Point mutations in a nanobody designed against a DUF1508 domain-containing protein

The target is a DUF1508 domain-containing protein from Micromonosporaceae.

Target sequence: MRYQFHRTRGGQVIWRLVGLNNRILGVSPGSFAGVQAAAEAVQNVRDRASAGSVAVARDATRRWRWSIVDAEFGVLAVASHGYELRITCEAAVQRFMESATSAVIDETLGRRGRFWRPTAE

Starting nanobody (VHH), numbered sequentially along the chain: EVQLVESGGGLVQPGRSLTLSCAASGFTVSSNNMGWYRQAPGKQRELVAAIIDGTAFYADSVKGRFTISRDNAKNSIYLQMNSLRPEDTALYYCAAFIVGDGTRAYWGQGTQVTVSS

All structures and binding outcomes here are computed predictions, with no measurements behind them.

The starting nanobody is the first baseline. The first design makes I52->V in CDR2, where the isoleucine rests against target V75. It ranks worse, and its placement on the target is uncertain. Valine is one carbon smaller and may fill the space less well.

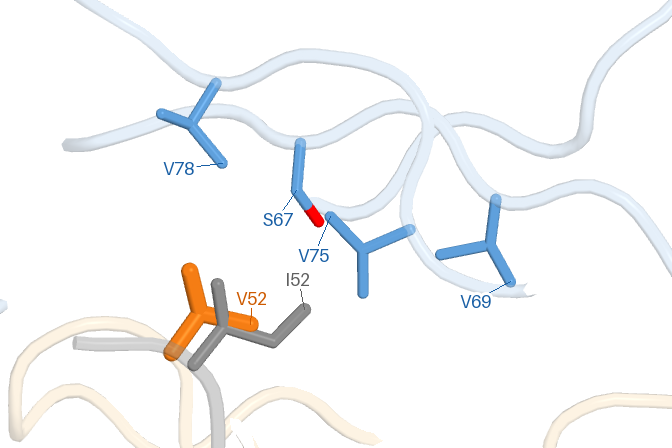
I52->V near target S67, V69, V75 and V78, with the old side chain gray, the new one orange and target residues blue. These views use one predicted model apiece and draw its polar contacts as dashes; the discussion ignores those that don't recur across predictions.

In CDR3, G102->Y replaces a glycine that grazes target F32 and A37. The design is predicted to bind far worse. No reliable binding geometry emerges, possibly because the ring has no room or the loop needs glycine's flexibility.

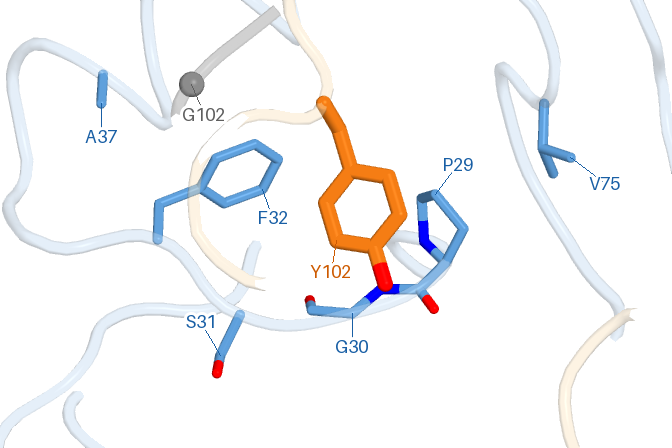
G102->Y laid onto the baseline pose, near target F32 and A37.

F57->D changes a CDR2 ring that lies across target strand residues A55, V56, A57, R65, W66 and S67. The mutation is predicted to destabilize the complex greatly, leaving the pose unresolved. A short, charged side chain probably cannot replace such broad aromatic packing.

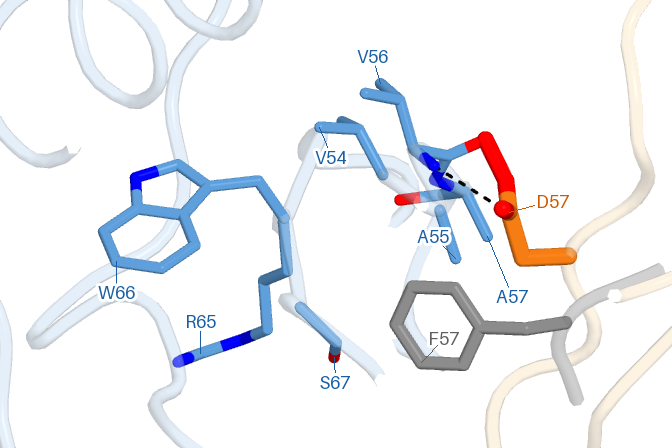
F57->D beside target V54 to A57 and R65 to S67.

I52->F puts an aromatic ring at the binder position touching target V75. This design ranks far worse and cannot be placed with confidence. The ring may be too bulky for the site.

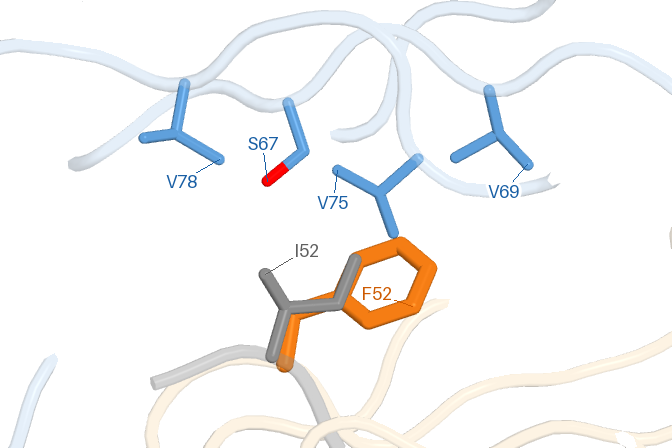
I52->F among target S67, V69, V75 and V78.

F97->E replaces the CDR3 phenylalanine that covers target G74 and V75. Predicted binding is far worse, with no dependable pose. Burying a carboxylate against this nonpolar surface is likely to be costly.

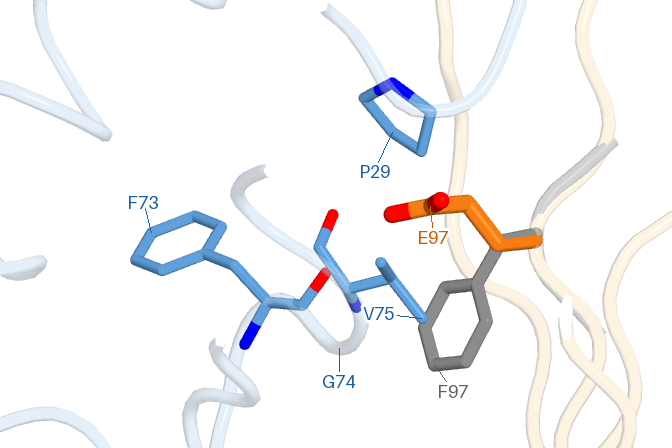
F97->E laid onto the baseline pose, near target G74 and V75.

D53->R reverses the charge of a CDR2 residue in faint contact with target P29 and V78. The design ranks far better and becomes the baseline. The arginine itself only brushes target S28, P29 and V78, but binder N33 now packs against target V75, binder I52 reaches target S67, and binder D60 forms a salt bridge with target R86. The benefit may come from losing an ill-suited negative charge or from better seating of the surrounding interface.

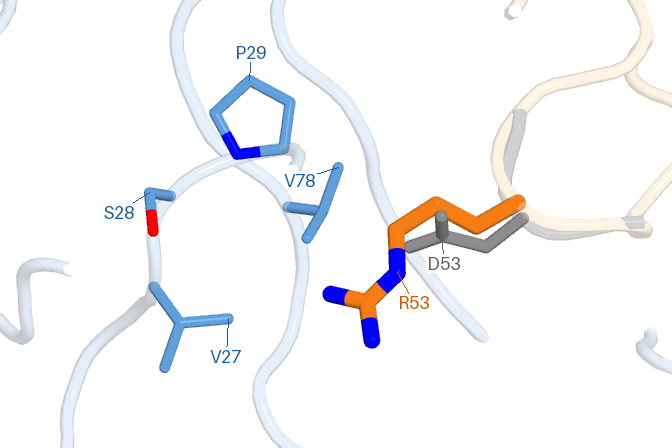
D53->R near target V27, S28, P29 and V78.

V99->E alters a CDR3 valine lying against target P29, G30 and F32. The result is predicted to bind far worse. The glutamate contacts target G30 and hydrogen-bonds to target S31, and binder Y37 and L47 meet target V69. However, the contact with target F32 disappears, as do those just gained by binder N33, I52 and D60. The new interactions apparently do not repay these losses.

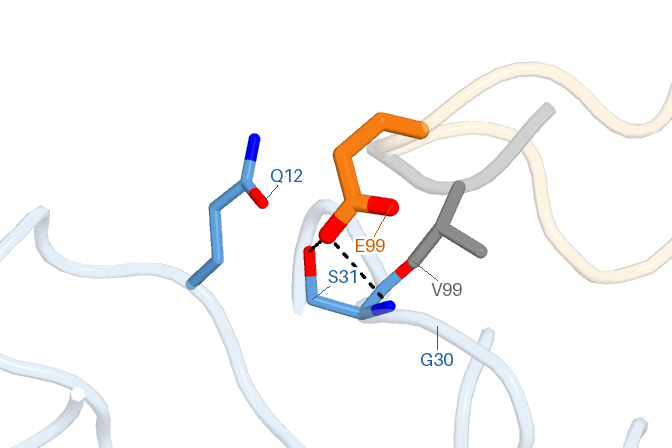
V99->E near target Q12, G30 and S31, with the baseline binder laid onto the new pose.

T103->Q lengthens a CDR3 residue that touches target F32 and hydrogen-bonds to the backbone of target F73. The mutation is predicted to stabilize the complex and joins R53 in the baseline. The glutamine packs against target A41 and F73 and hydrogen-bonds to target N44 and the V75 backbone. Binder N33 also gains a hydrogen bond to the target P29 backbone. Reaching both a helix and a strand plausibly outweighs the loss of binder D60's salt bridge and of binder V99's contact with target P29.

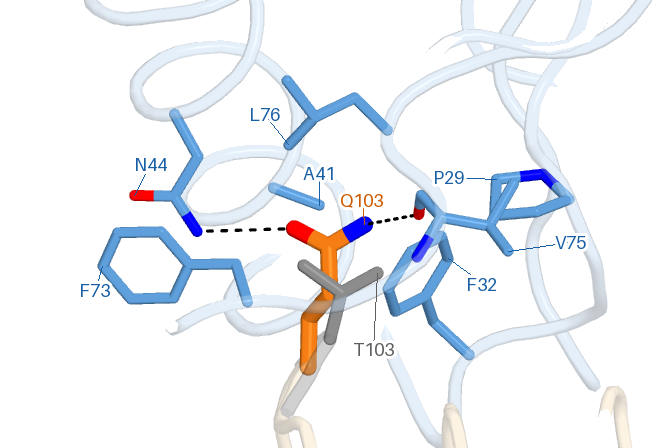
T103->Q among target F32, A41, N44, F73 and V75.

T55->D introduces an acid where the CDR2 threonine leans on target D59. It ranks worse. The aspartate only skims target R65, and although binder D60 regains its salt bridge, binder R53, F57 and Q103 all lose interactions. Repulsion from target D59 is a likely cause.

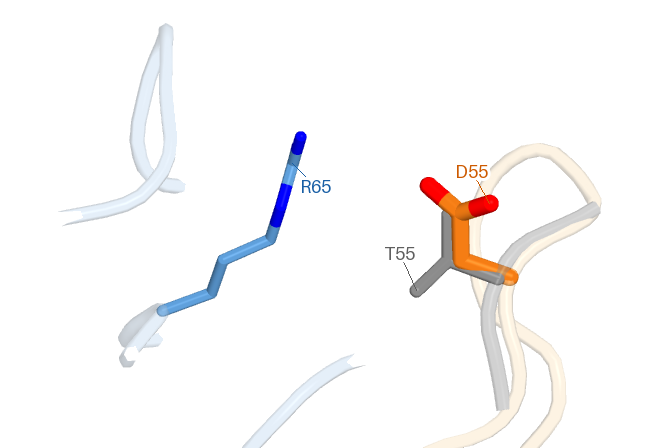
T55->D near target R65, with the baseline binder laid onto the new pose.

Q103->I exchanges the binder glutamine that engages target A41, N44, F73 and V75 for a branched hydrocarbon. A large destabilization is predicted. The isoleucine contacts only target F32, while binder F97, A105 and W107 lose interactions with target V75, E72 and A71, respectively. Glutamine's reach and hydrogen bonds may help hold all of CDR3 in place.

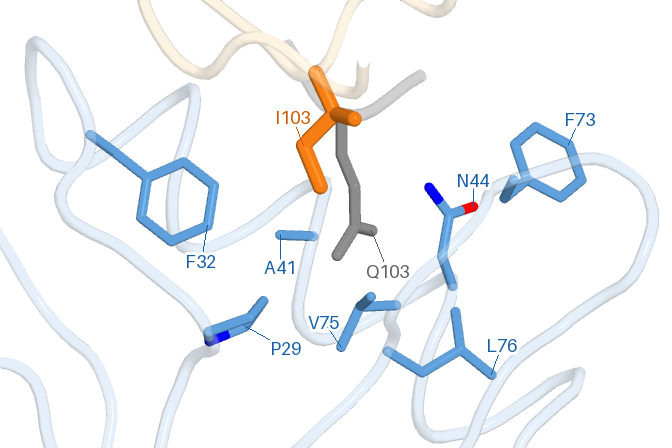
Q103->I among target F32, A41, N44, F73 and V75.

I52->L moves the branch point of the binder side chain that now touches target S67 and V75. The design ranks far worse, and its docking is unreliable. Because size and hydrophobicity hardly change, shape appears to matter here.

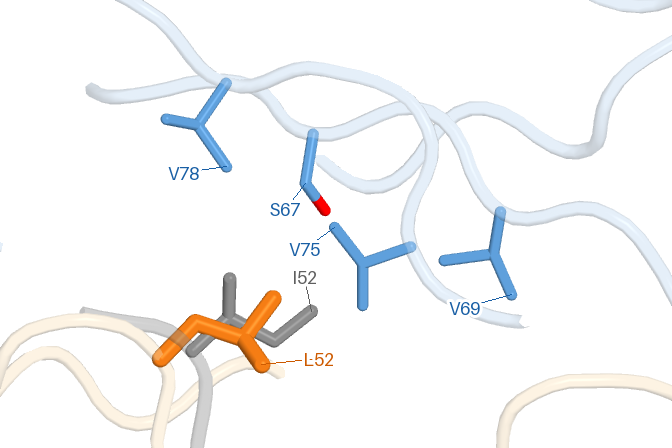
I52->L near target S67, V69, V75 and V78.

I52->N offers a polar amide to the same target residues, S67 and V75. It is predicted to bind far worse and yields no convincing pose. The amide probably gives up water without finding adequate partners on a largely nonpolar patch.

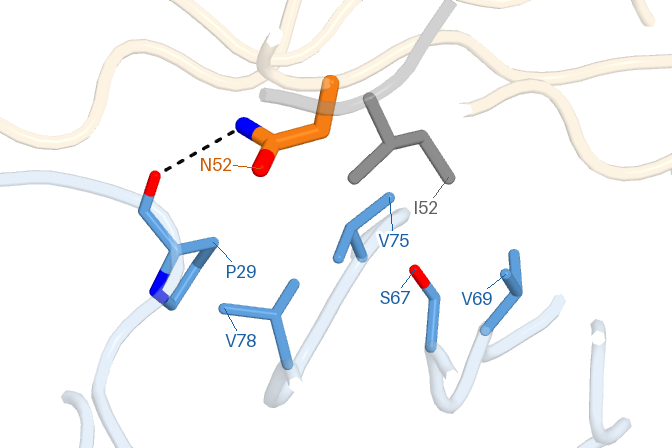
I52->N near target P29, S67, V69, V75 and V78.

R53->W replaces the binder arginine, which in the current baseline hydrogen-bonds to the target S28 backbone and lies against target V78. This design ranks far worse. The tryptophan touches target P29, G30, V78 and E121 and hydrogen-bonds to the P29 backbone instead, while binder I52 loses target S67. Despite its wider contact, the rigid ring may displace CDR2.

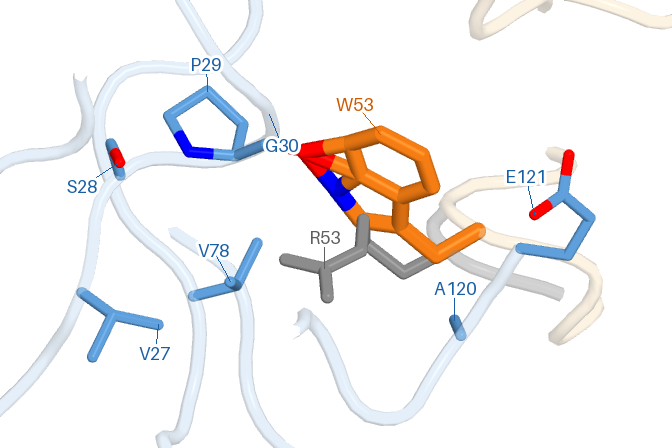
R53->W among target S28, P29, G30, V78 and E121.

V99->F enlarges the CDR3 residue that sits on target G30 and F32. The mutation is predicted to destabilize the complex strongly. The ring keeps both contacts and adds target P29, but binder N33 and F97 lose their packing against target V75, and binder I52 loses target S67. The extra bulk seems to lever the binder off these strands.

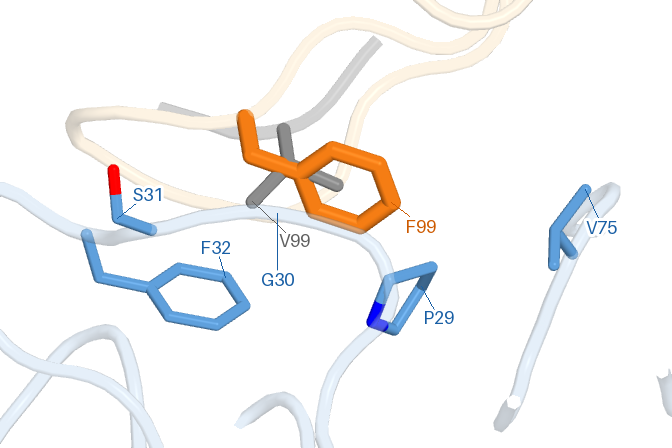
V99->F near target P29 to F32 and V75.

I52->V is now made on the baseline carrying R53 and Q103, where the isoleucine contacts target S67 and V75. It again ranks worse. The valine keeps target V75 but no longer reaches S67, which supports a role for isoleucine's extra carbon.

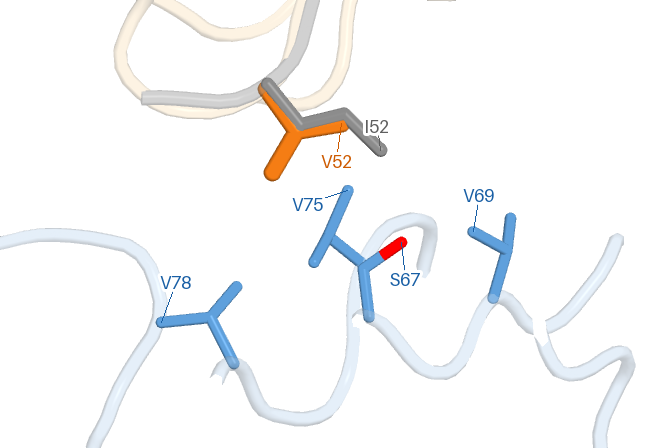
I52->V beside target S67, V69, V75 and V78.

R104->N shortens and neutralizes a CDR3 residue that makes only glancing contact with target E72, F73 and G74. Predicted binding is far worse, and the asparagine has no persistent partner on the target. Such faint contacts do not explain the size of the effect, though longer-range attraction to target E72 may contribute.

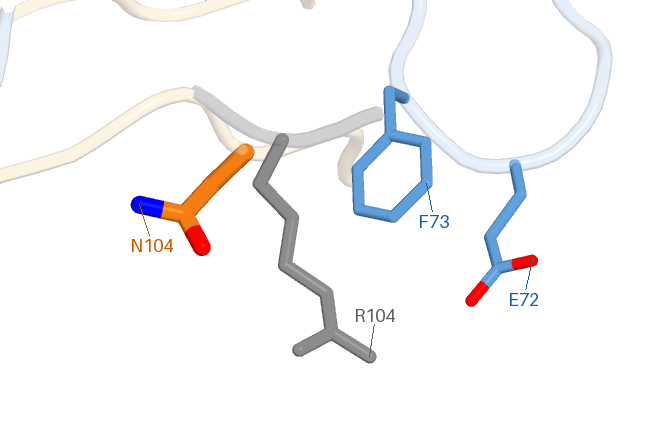
R104->N near target E72 and F73.

In CDR1, N33->F replaces an asparagine that hydrogen-bonds to the target P29 backbone and touches target V75. The design ranks far worse. The ring retains target V75 and binder D60 recovers its salt bridge, but the hydrogen bond is gone and binder I52 loses target S67. A compact polar residue probably fits this spot better.

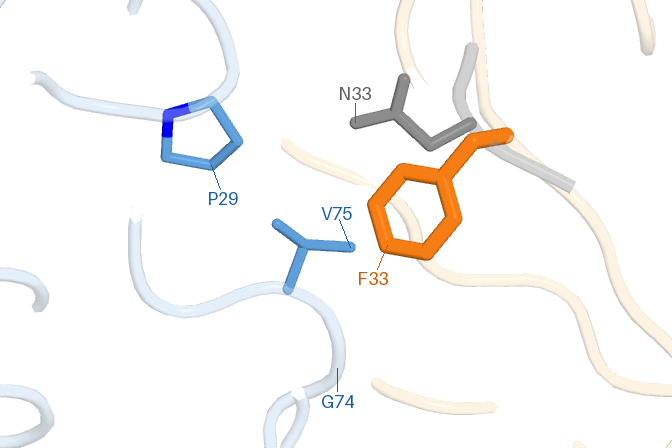
N33->F near target P29, G74 and V75.

A56->E adds a carboxylate at a CDR2 position that lightly touches target A57 and R58. The design is predicted to bind better, and the mutation is kept. The glutamate touches the same residues just as lightly, so direct contacts do not account for the gain. Electrostatic attraction to target R58 is one possibility.

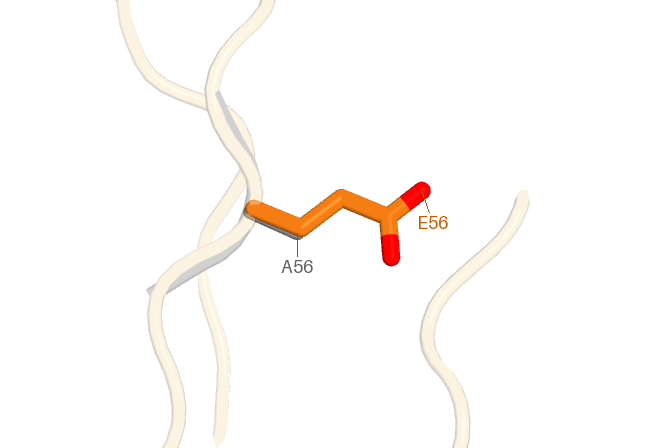
A56->E, with no target residue close enough to be drawn.

The best design overall combines D53->R, T103->Q and A56->E. It ranks far better than the starting nanobody, and its interface is predicted with confidence.

Final sequence: EVQLVESGGGLVQPGRSLTLSCAASGFTVSSNNMGWYRQAPGKQRELVAAIIRGTEFYADSVKGRFTISRDNAKNSIYLQMNSLRPEDTALYYCAAFIVGDGQRAYWGQGTQVTVSS

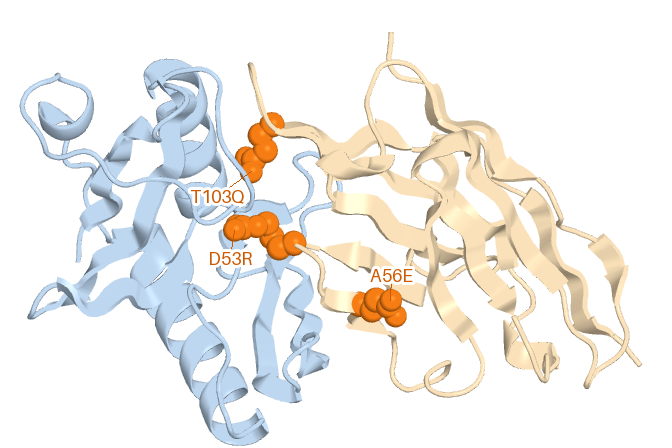
The final complex, with the target pale blue, the binder pale orange and the side chains that differ from the start as orange spheres.

The predictions favor a binder that fits closely around target V75 and the nearby strands. On the binder, that means isoleucine at 52, phenylalanine at 57 and 97, and a compact valine at 99 against target G30 and F32. Polar binder side chains anchor this packing: N33 and R53 hydrogen-bond to the backbone of target P29 and S28, respectively, and Q103 reaches target N44 and the V75 backbone. Binder G100, A105 and W107 add hydrogen bonds to the target backbone at A33, E72 and A71, although these positions are not varied. Where contact is light, the predictions prefer glutamate at binder position 56, glycine at 102 and arginine at 104. They disfavor acids at 53, 55, 57, 97 and 99, aromatic bulk at 33, 52, 53, 99 and 102, isoleucine at 103, and even conservative changes at 52. Extra contacts at one position appear to be worth little when they disturb the packing around target S67 and V75.